Biochemist: An exposed loop phenylalanine stands out at this site on Oceanispirochaeta thioredoxin. Our binder is a 69-residue minibinder.

Target: MTDLKDMQEIQDLMSSDGFHLFYLSRPACGVCTAVKEKVLVLLEDFPHIDSYYVNLDLVPEAAGQFSIFTIPAILLYVNGSEYVREARYLSITDLEHQIRRPYELAFNPS

Starting binder: SRRERLERQLDKYEREFEDYLKNKFRDFRRRMEREGEDEEEYREFMREVREEIDFFKRAREHYLERIRQ

Predicted starting complex, target first:
Amino acid sequence: MTDLKDMQEIQDLMSSDGFHLFYLSRPACGVCTAVKEKVLVLLEDFPHIDSYYVNLDLVPEAAGQFSIFTIPAILLYVNGSEYVREARYLSITDLEHQIRRPYELAFNPS
Amino acid sequence: SRRERLERQLDKYEREFEDYLKNKFRDFRRRMEREGEDEEEYREFMREVREEIDFFKRAREHYLERIRQ
């Protein structure tokens, strides 16, 4: 995951073409470390997804701007549009199901 | 309107956070009943809850800034 450190950088990537996954967390969140590791393992199956870590201690305004009220949270942006939002009870299985459909359409259409 | 839509979404997020906390307290109470009450675990649980409430409050303040825009 690439660390993002300012709001403009986040918003520029959100408006970009491609698959951009944002993992939003804080260093003090104990469960967030374990969930981050599971997400990294999941993304091994999706090599065309670029992934980013947003430290909400460094970019606190992102929480309100993107409506993140509990952590950890995941946003998937596809070609400038929000496609996946998991912000409360993260399930890796549900996340995979939501990612796989648009991913296969984009990279495995036949 | 845009403002009314954002206000309704905030109300939804507030209710969802309240439900999240209720479930979190219920799960903690069940664990303490099963394993026995432990003052240190209670203090750690309450510290975590206070941090989550503080996070929600700060996120809400930034969200309200969006409504003004």
């Amino acid at each position: 995951m690439t660390d993002l450190k300012d709001m403009q950088e986040i918003q520029d990537l959100m408006s970009s073409d491609g698959f951009h996954l944002f993992y939003l967390s804080r260093p003090a969140c104990g469960v967030c470390t374990a969930v981050k590791e599971k997400v990294l393992v999941l993304l091994e199956d999706f090599p065309h997804i670029d992934s980013y870590y947003v430290n909400l201690d460094l970019v606190p305004e992102a929480a309100g701007q993107f409506s993140i009220f509990t952590i950890p949270a995941i946003l998937l942006y596809v070609n400038g549009s929000e496609y996946v939002r998991e912000a409360r009870y993260l399930s890796i299985t549900d996340l995979e199901h939501q990612i796989r459909r648009p991913y296969e359409l984009a990279f495995n259409p036949s | 309107s845009r403002r009314e839509r954002l206000e309704r979404q905030l109300d939804k997020y507030e209710r969802e956070f309240e439900d999240y906390l209720k479930n979190k307290f219920r799960d903690f109470r069940r664990r303490m009943e099963r394993e026995g009450e432990d003052e240190e675990e209670y203090r750690e649980f309450m510290r975590e809850v206070r941090e989550e409430i503080d996070f929600f409050k700060r996120a809400r303040e930034h969200y309200l800034e969006r409504i003004r825009q």

How do they meet?

Structural biologist: That residue is the target's Phe69, and the binder surrounds it with Leu10 and Tyr13 from helix 1 and Phe55, Phe56, Ala59 and Tyr63 from helix 2. All structures and binding effects here are computed, not measured. Each trial is compared with the reference, the best design so far.

Biochemist: What do the binder replacements E52D+D54S+R58D do?

Structural biologist: Computed binding goes up, making this the reference. On helix 2, Arg58 sat near the target's Arg26, so removing it plausibly relieves charge repulsion. None of the new residues makes a steady contact, though, and their contributions can't be separated.

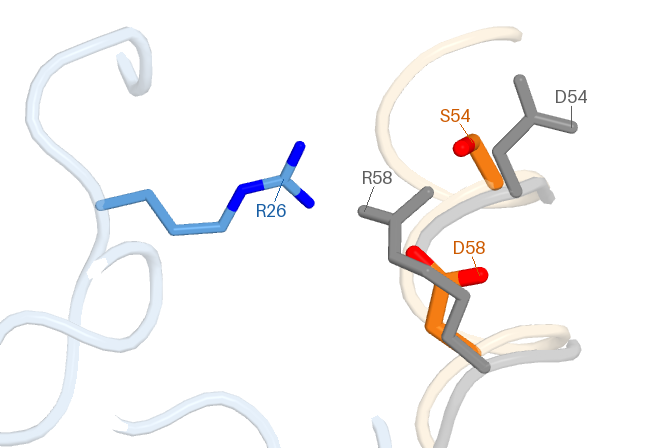
R58D and D54S near target Arg26, with old side chains gray, new ones orange and target residues blue. Dashes in these pictures mark polar contacts in a single prediction; a bond that most other predictions lack is treated as absent in the text.

Biochemist: And R66S?

Structural biologist: Predicted affinity is far lower, and the pose becomes uncertain. Arg66 on helix 2 hydrogen-bonded to the target's Ser67 and the backbone of Gly64 and Gln65. Serine is probably too short to reach them.

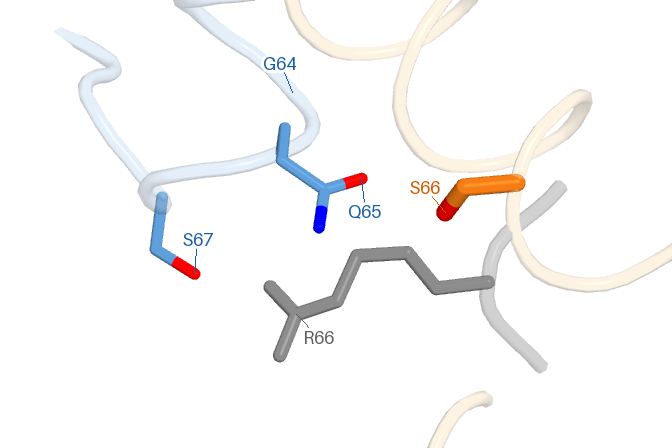
R66S beside target Gly64, Gln65 and Ser67.

Biochemist: What about H62V?

Structural biologist: The modelled interaction is about the same, so histidine stays. His62 on helix 2 rests against the target's Pro60 and Glu61, while valine meets Glu61, Gly64 and Gln65, apparently an even trade.

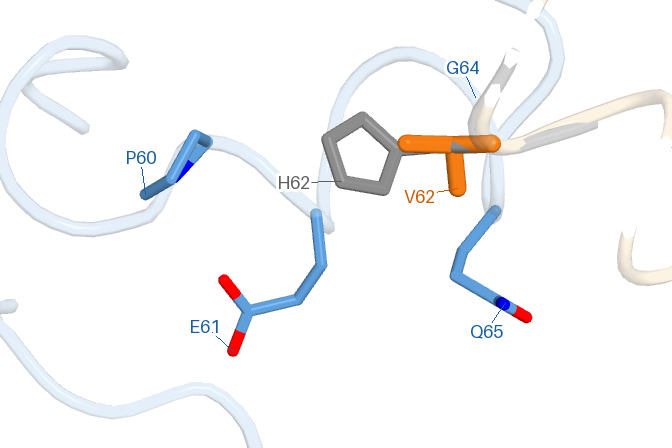
H62V with target Pro60, Glu61, Gly64 and Gln65.

Biochemist: How does Y20K+E51K fare?

Structural biologist: It is expected to be a much weaker binder, with no reliable placement. Tyr20 on helix 1 lay against the target's Thr70, Arg88 and Tyr89, while Glu51 on helix 2 only grazed Ala28. Losing the ring or adding positive charge near Arg88 could be responsible.

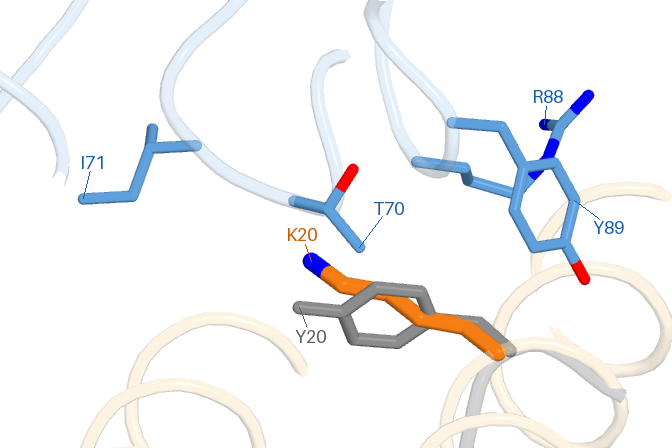
Y20K laid onto the earlier pose, with target Thr70, Ile71, Arg88 and Tyr89.

Biochemist: What comes of Q9E+D11E?

Structural biologist: Predicted affinity is higher, and both are carried forward. Neither helix 1 position touches the target steadily before or after, so the contacts don't explain the gain.

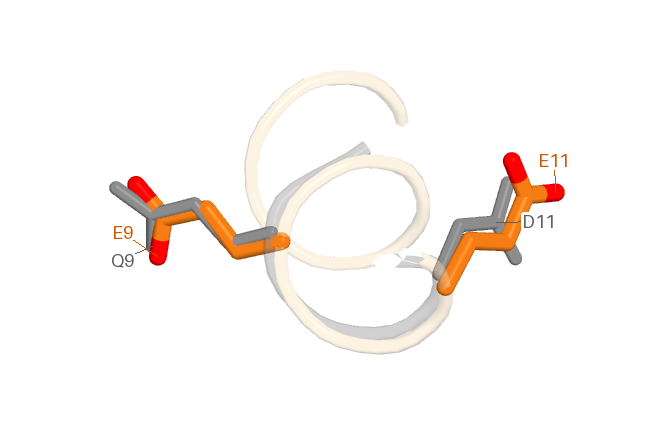
Q9E and D11E, with no target residue close enough to draw.

Biochemist: And Y13M+A59P?

Structural biologist: Computed binding goes down sharply, leaving no trustworthy pose. Tyr13 covered the target's Ser67 and Phe69, and Ala59 also touched Phe69. Methionine gives up the aromatic ring, and proline may distort helix 2; either could do the damage.

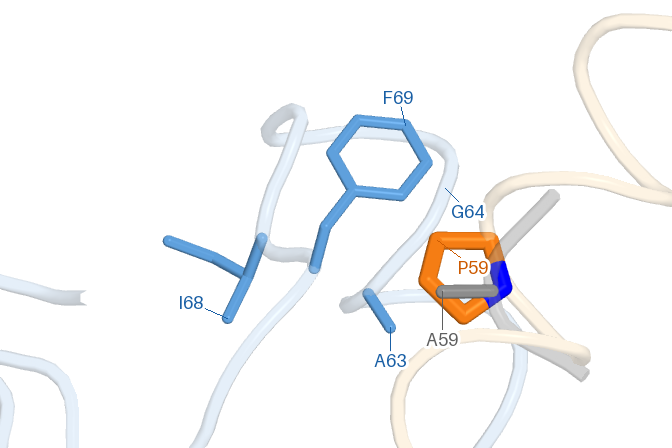
A59P laid onto the earlier pose, with target Ala63, Gly64, Ile68 and Phe69.

Biochemist: What happens with N23W+F55M?

Structural biologist: The modelled interaction gets far weaker, and the binder's position is unresolved. Asn23 on helix 1 hydrogen-bonded to the target's Tyr89, while Phe55 filled a patch spanning Arg26, Leu56, Ala63 and Ile68 through Ile71. Bulky tryptophan or flexible methionine may fit poorly.

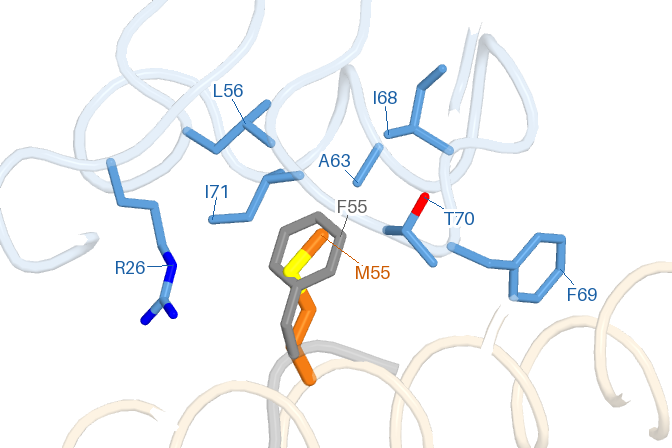
F55M with target Arg26, Leu56, Ala63 and Ile68 through Ile71.

Biochemist: How about F17L+R47F+E48L?

Structural biologist: This is expected to be a weaker binder. The pose shifts, and position 17 on helix 1 moves from the target's Thr70 to Phe69. The new helix 2 residues, Phe47 and Leu48, make little or no contact. The binder also loses Leu10's packing on Phe69 and Glu16's salt bridge to Arg88, which may contribute.

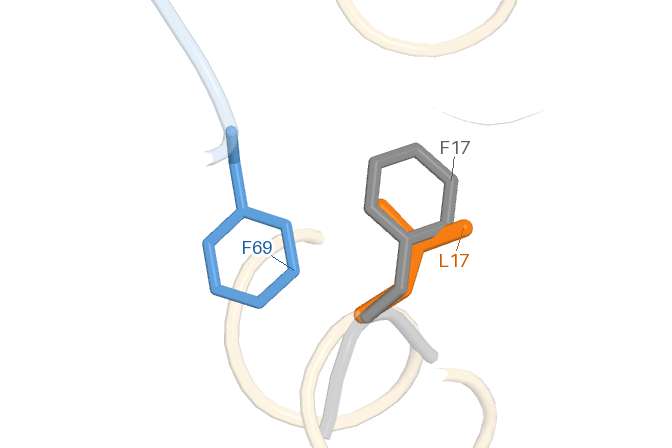
F17L near target Phe69, with the old binder laid onto the new pose.

Biochemist: And L10I+F17Y+R60Y?

Structural biologist: Predicted affinity is much lower. The binder docks differently: Ile10 lacks leucine's contact with the target's Phe69, Tyr17 leaves Thr70 for Phe69, and Tyr60 on helix 2 meets Gly64. With so much moving, no single replacement can be blamed.

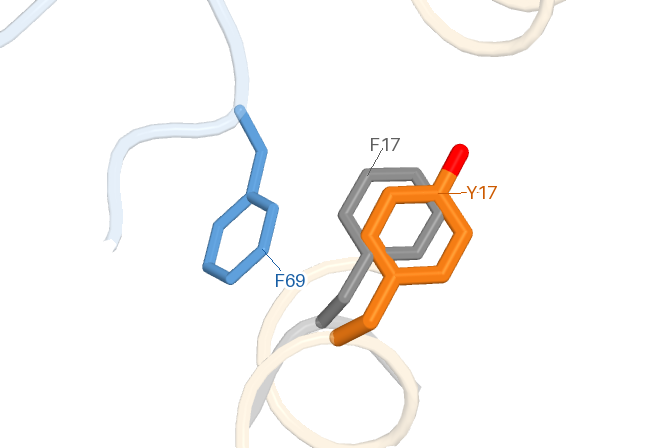
F17Y near target Phe69, with the old binder laid onto the new pose.

Biochemist: What does H62W do?

Structural biologist: The modelled interaction gets stronger, giving a new reference. Tryptophan meets the target's Pro60 and Glu61 as histidine did, perhaps covering them better with its larger ring. The pose also shifts: the binder's Tyr13 gains Ala63 and Glu9 hydrogen-bonds to Gln65, while Leu10 leaves Phe69 and Glu16 leaves Arg88.

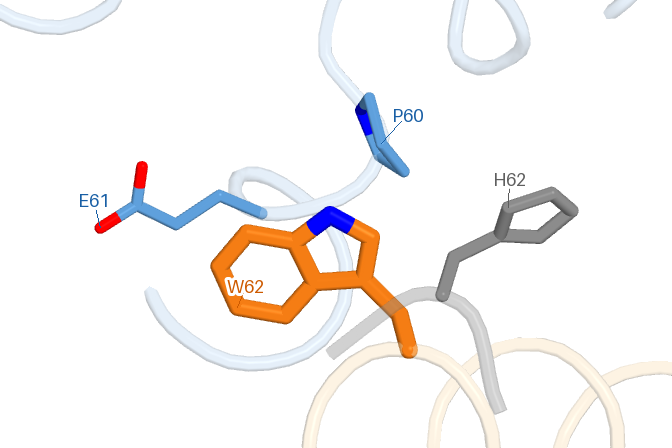
H62W with target Pro60 and Glu61, the old binder laid onto the new pose.

Biochemist: And E48R?

Structural biologist: Computed binding goes down. Both side chains lie against the target's Tyr89 and hydrogen-bond to it, but arginine brings positive charge close to Arg88. The binder's Asp52 also loses its salt bridge to Arg88, so electrostatics is the likely cause.

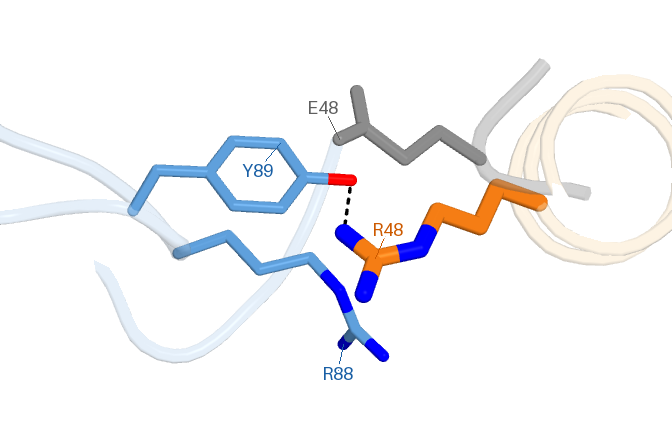
E48R beside target Arg88 and Tyr89.

Biochemist: What about E16K+F55I?

Structural biologist: The pair is expected to make a stronger binder, and it joins the reference. Lys16 keeps glutamate's contact with the target's Phe69 but drops its hydrogen bond to Ser67. Ile55 covers less than phenylalanine, touching Arg26, Thr70 and Ile71. Meanwhile the binder's Tyr20 and Asp52 settle against Thr70, and Ser54 hydrogen-bonds to Arg26. The smaller side chain may let its neighbours approach, though neither replacement is isolated.

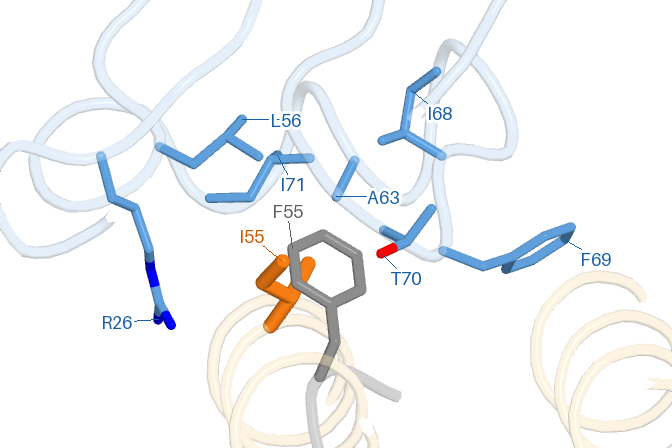
F55I with target Arg26, Leu56, Ala63 and Ile68 through Ile71.

Biochemist: How does F17M do?

Structural biologist: Predicted affinity is essentially unchanged, and Phe17 stays. Both side chains lean on the target's Phe69, suggesting that this contact needs nonpolar surface but not necessarily a ring.

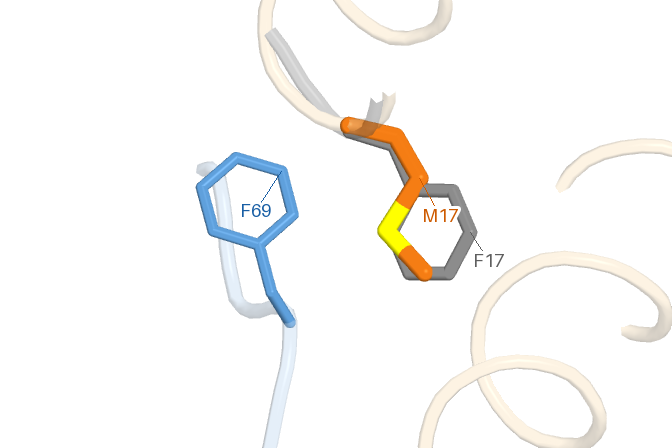
F17M against target Phe69.

Biochemist: And Y13T+D52L?

Structural biologist: Computed binding goes down steeply. Tyr13 spanned the target's Ala63, Gly64, Ser67 and Phe69 and hydrogen-bonded to the Ile68 backbone; threonine keeps only Gly64 and Phe69. Leu52 trades aspartate's hydrogen bond to Thr70 for contact with Phe69. Extra packing there apparently can't make up for these losses.

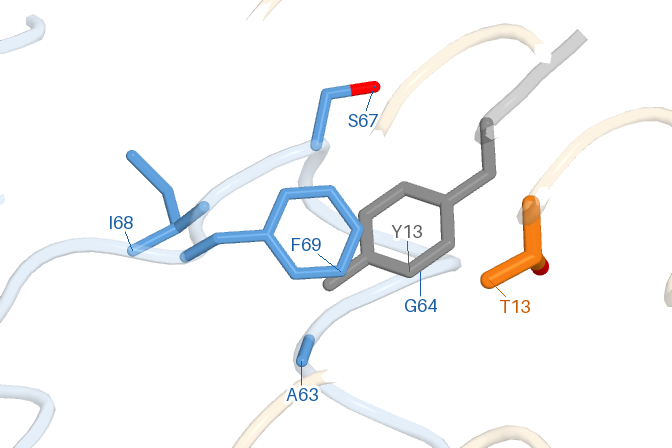
Y13T with target Ala63, Gly64, Ser67, Ile68 and Phe69.

Biochemist: What follows from K16R+Y20L?

Structural biologist: The modelled interaction gets weaker. Arg16 adds a hydrogen bond to the target's Ser67, and both positions still touch Phe69, but Leu20 lacks tyrosine's contact with Thr70. That loss is a plausible cause, though unproven.

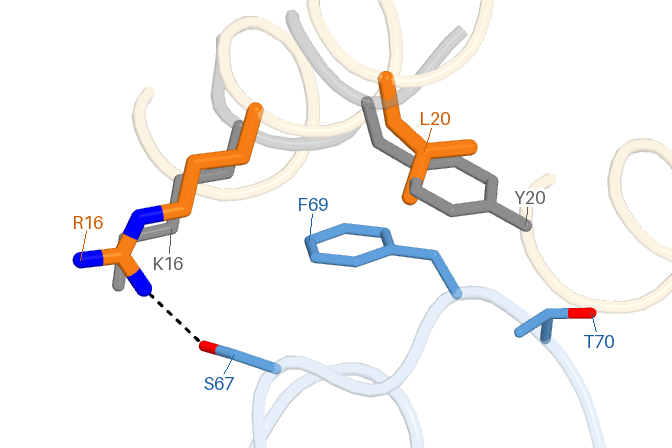
K16R and Y20L with target Ser67, Phe69 and Thr70.

Biochemist: What about E9D?

Structural biologist: Computed binding holds about level, so Glu9 remains. It only brushes the target's Gln65, and the shorter aspartate makes no lasting contact, so little seems to be at stake.

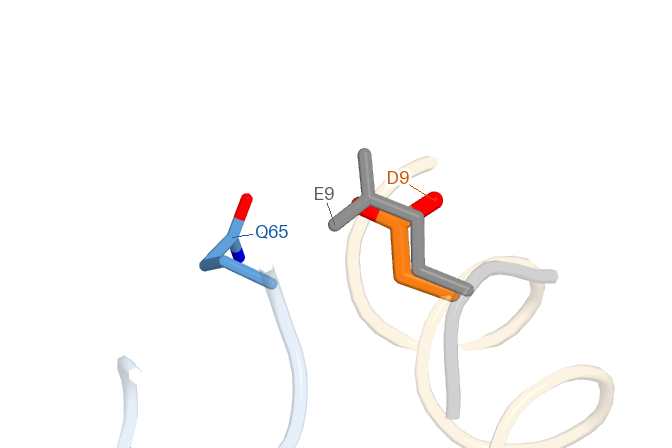
E9D near target Gln65.

Biochemist: And S54R?

Structural biologist: The modelled interaction hardly changes, and serine is retained. Arginine replaces the hydrogen bond to the target's Arg26 with packing, while the binder's Ile55 loses touch with Arg26. Positive charge is evidently tolerated here.

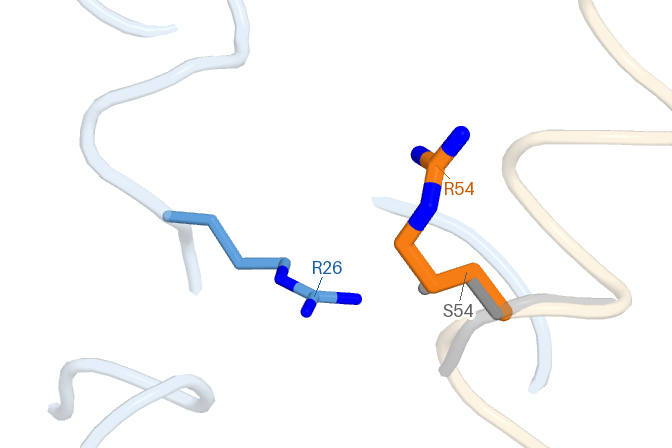
S54R beside target Arg26.

Biochemist: How does I55F+Y63I turn out?

Structural biologist: Predicted affinity is far lower. Phe55 regains its broad patch, but the binder's Tyr20 and Asp52 lose the target's Thr70. Ile63 touches Glu61, giving up tyrosine's contact with Gly64 and hydrogen bond to Gln65. Phe55 served in earlier references, so Tyr63's loss may matter, but the two effects are entangled.

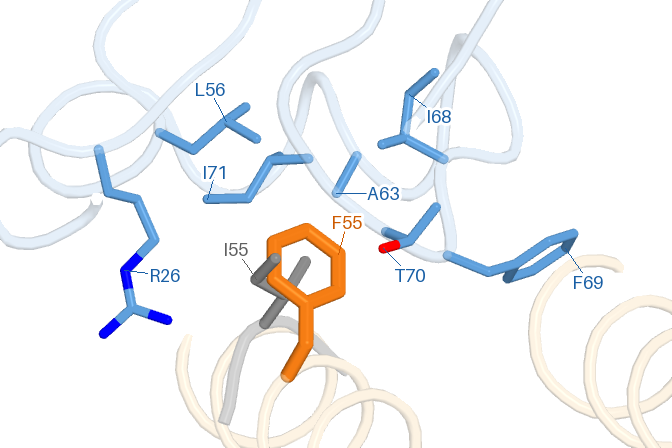
I55F with target Arg26, Leu56, Ala63 and Ile68 through Ile71.

Biochemist: Which design is best overall?

Structural biologist: The one carrying Q9E+D11E+E16K+E52D+D54S+F55I+R58D+H62W. It is expected to be a far stronger binder than the start, and its interface is confidently modelled.

Final binder: SRRERLERELEKYERKFEDYLKNKFRDFRRRMEREGEDEEEYREFMREVREDISIFKDAREWYLERIRQ

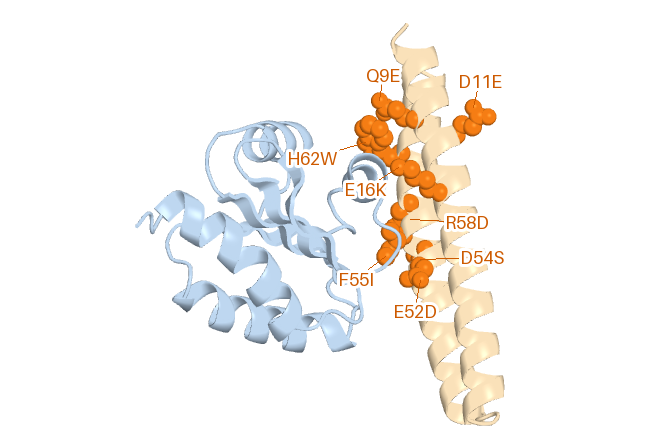
The final complex, with the target pale blue, the binder pale orange and side chains that differ from the start as orange spheres.

Biochemist: So what does this target want from a binder?

Structural biologist: The predictions favor enclosing the target's Phe69 with Tyr13, Lys16, Tyr20 and a nonpolar residue at 17, either phenylalanine or methionine. Tyr13 also bonds to the loop backbone, while Tyr20, Asp52 and compact Ile55 hold Thr70. Against the target's helix, they favor a large ring at 62 over Glu61, with Tyr63 bonding to Gln65. Acidic residues suit the target's arginines: in the final model, Glu48 and Glu51 pair with Arg88, and Asp58 with Arg26. Positions 9 and 54 tolerate some variation.

They argue against positive charge facing Arg88, and against shortening Arg66 to serine, at least in the early pose. Proline within helix 2 and replacement of the tyrosines at 13, 20 or 63 also look risky, though that evidence comes only from combined replacements.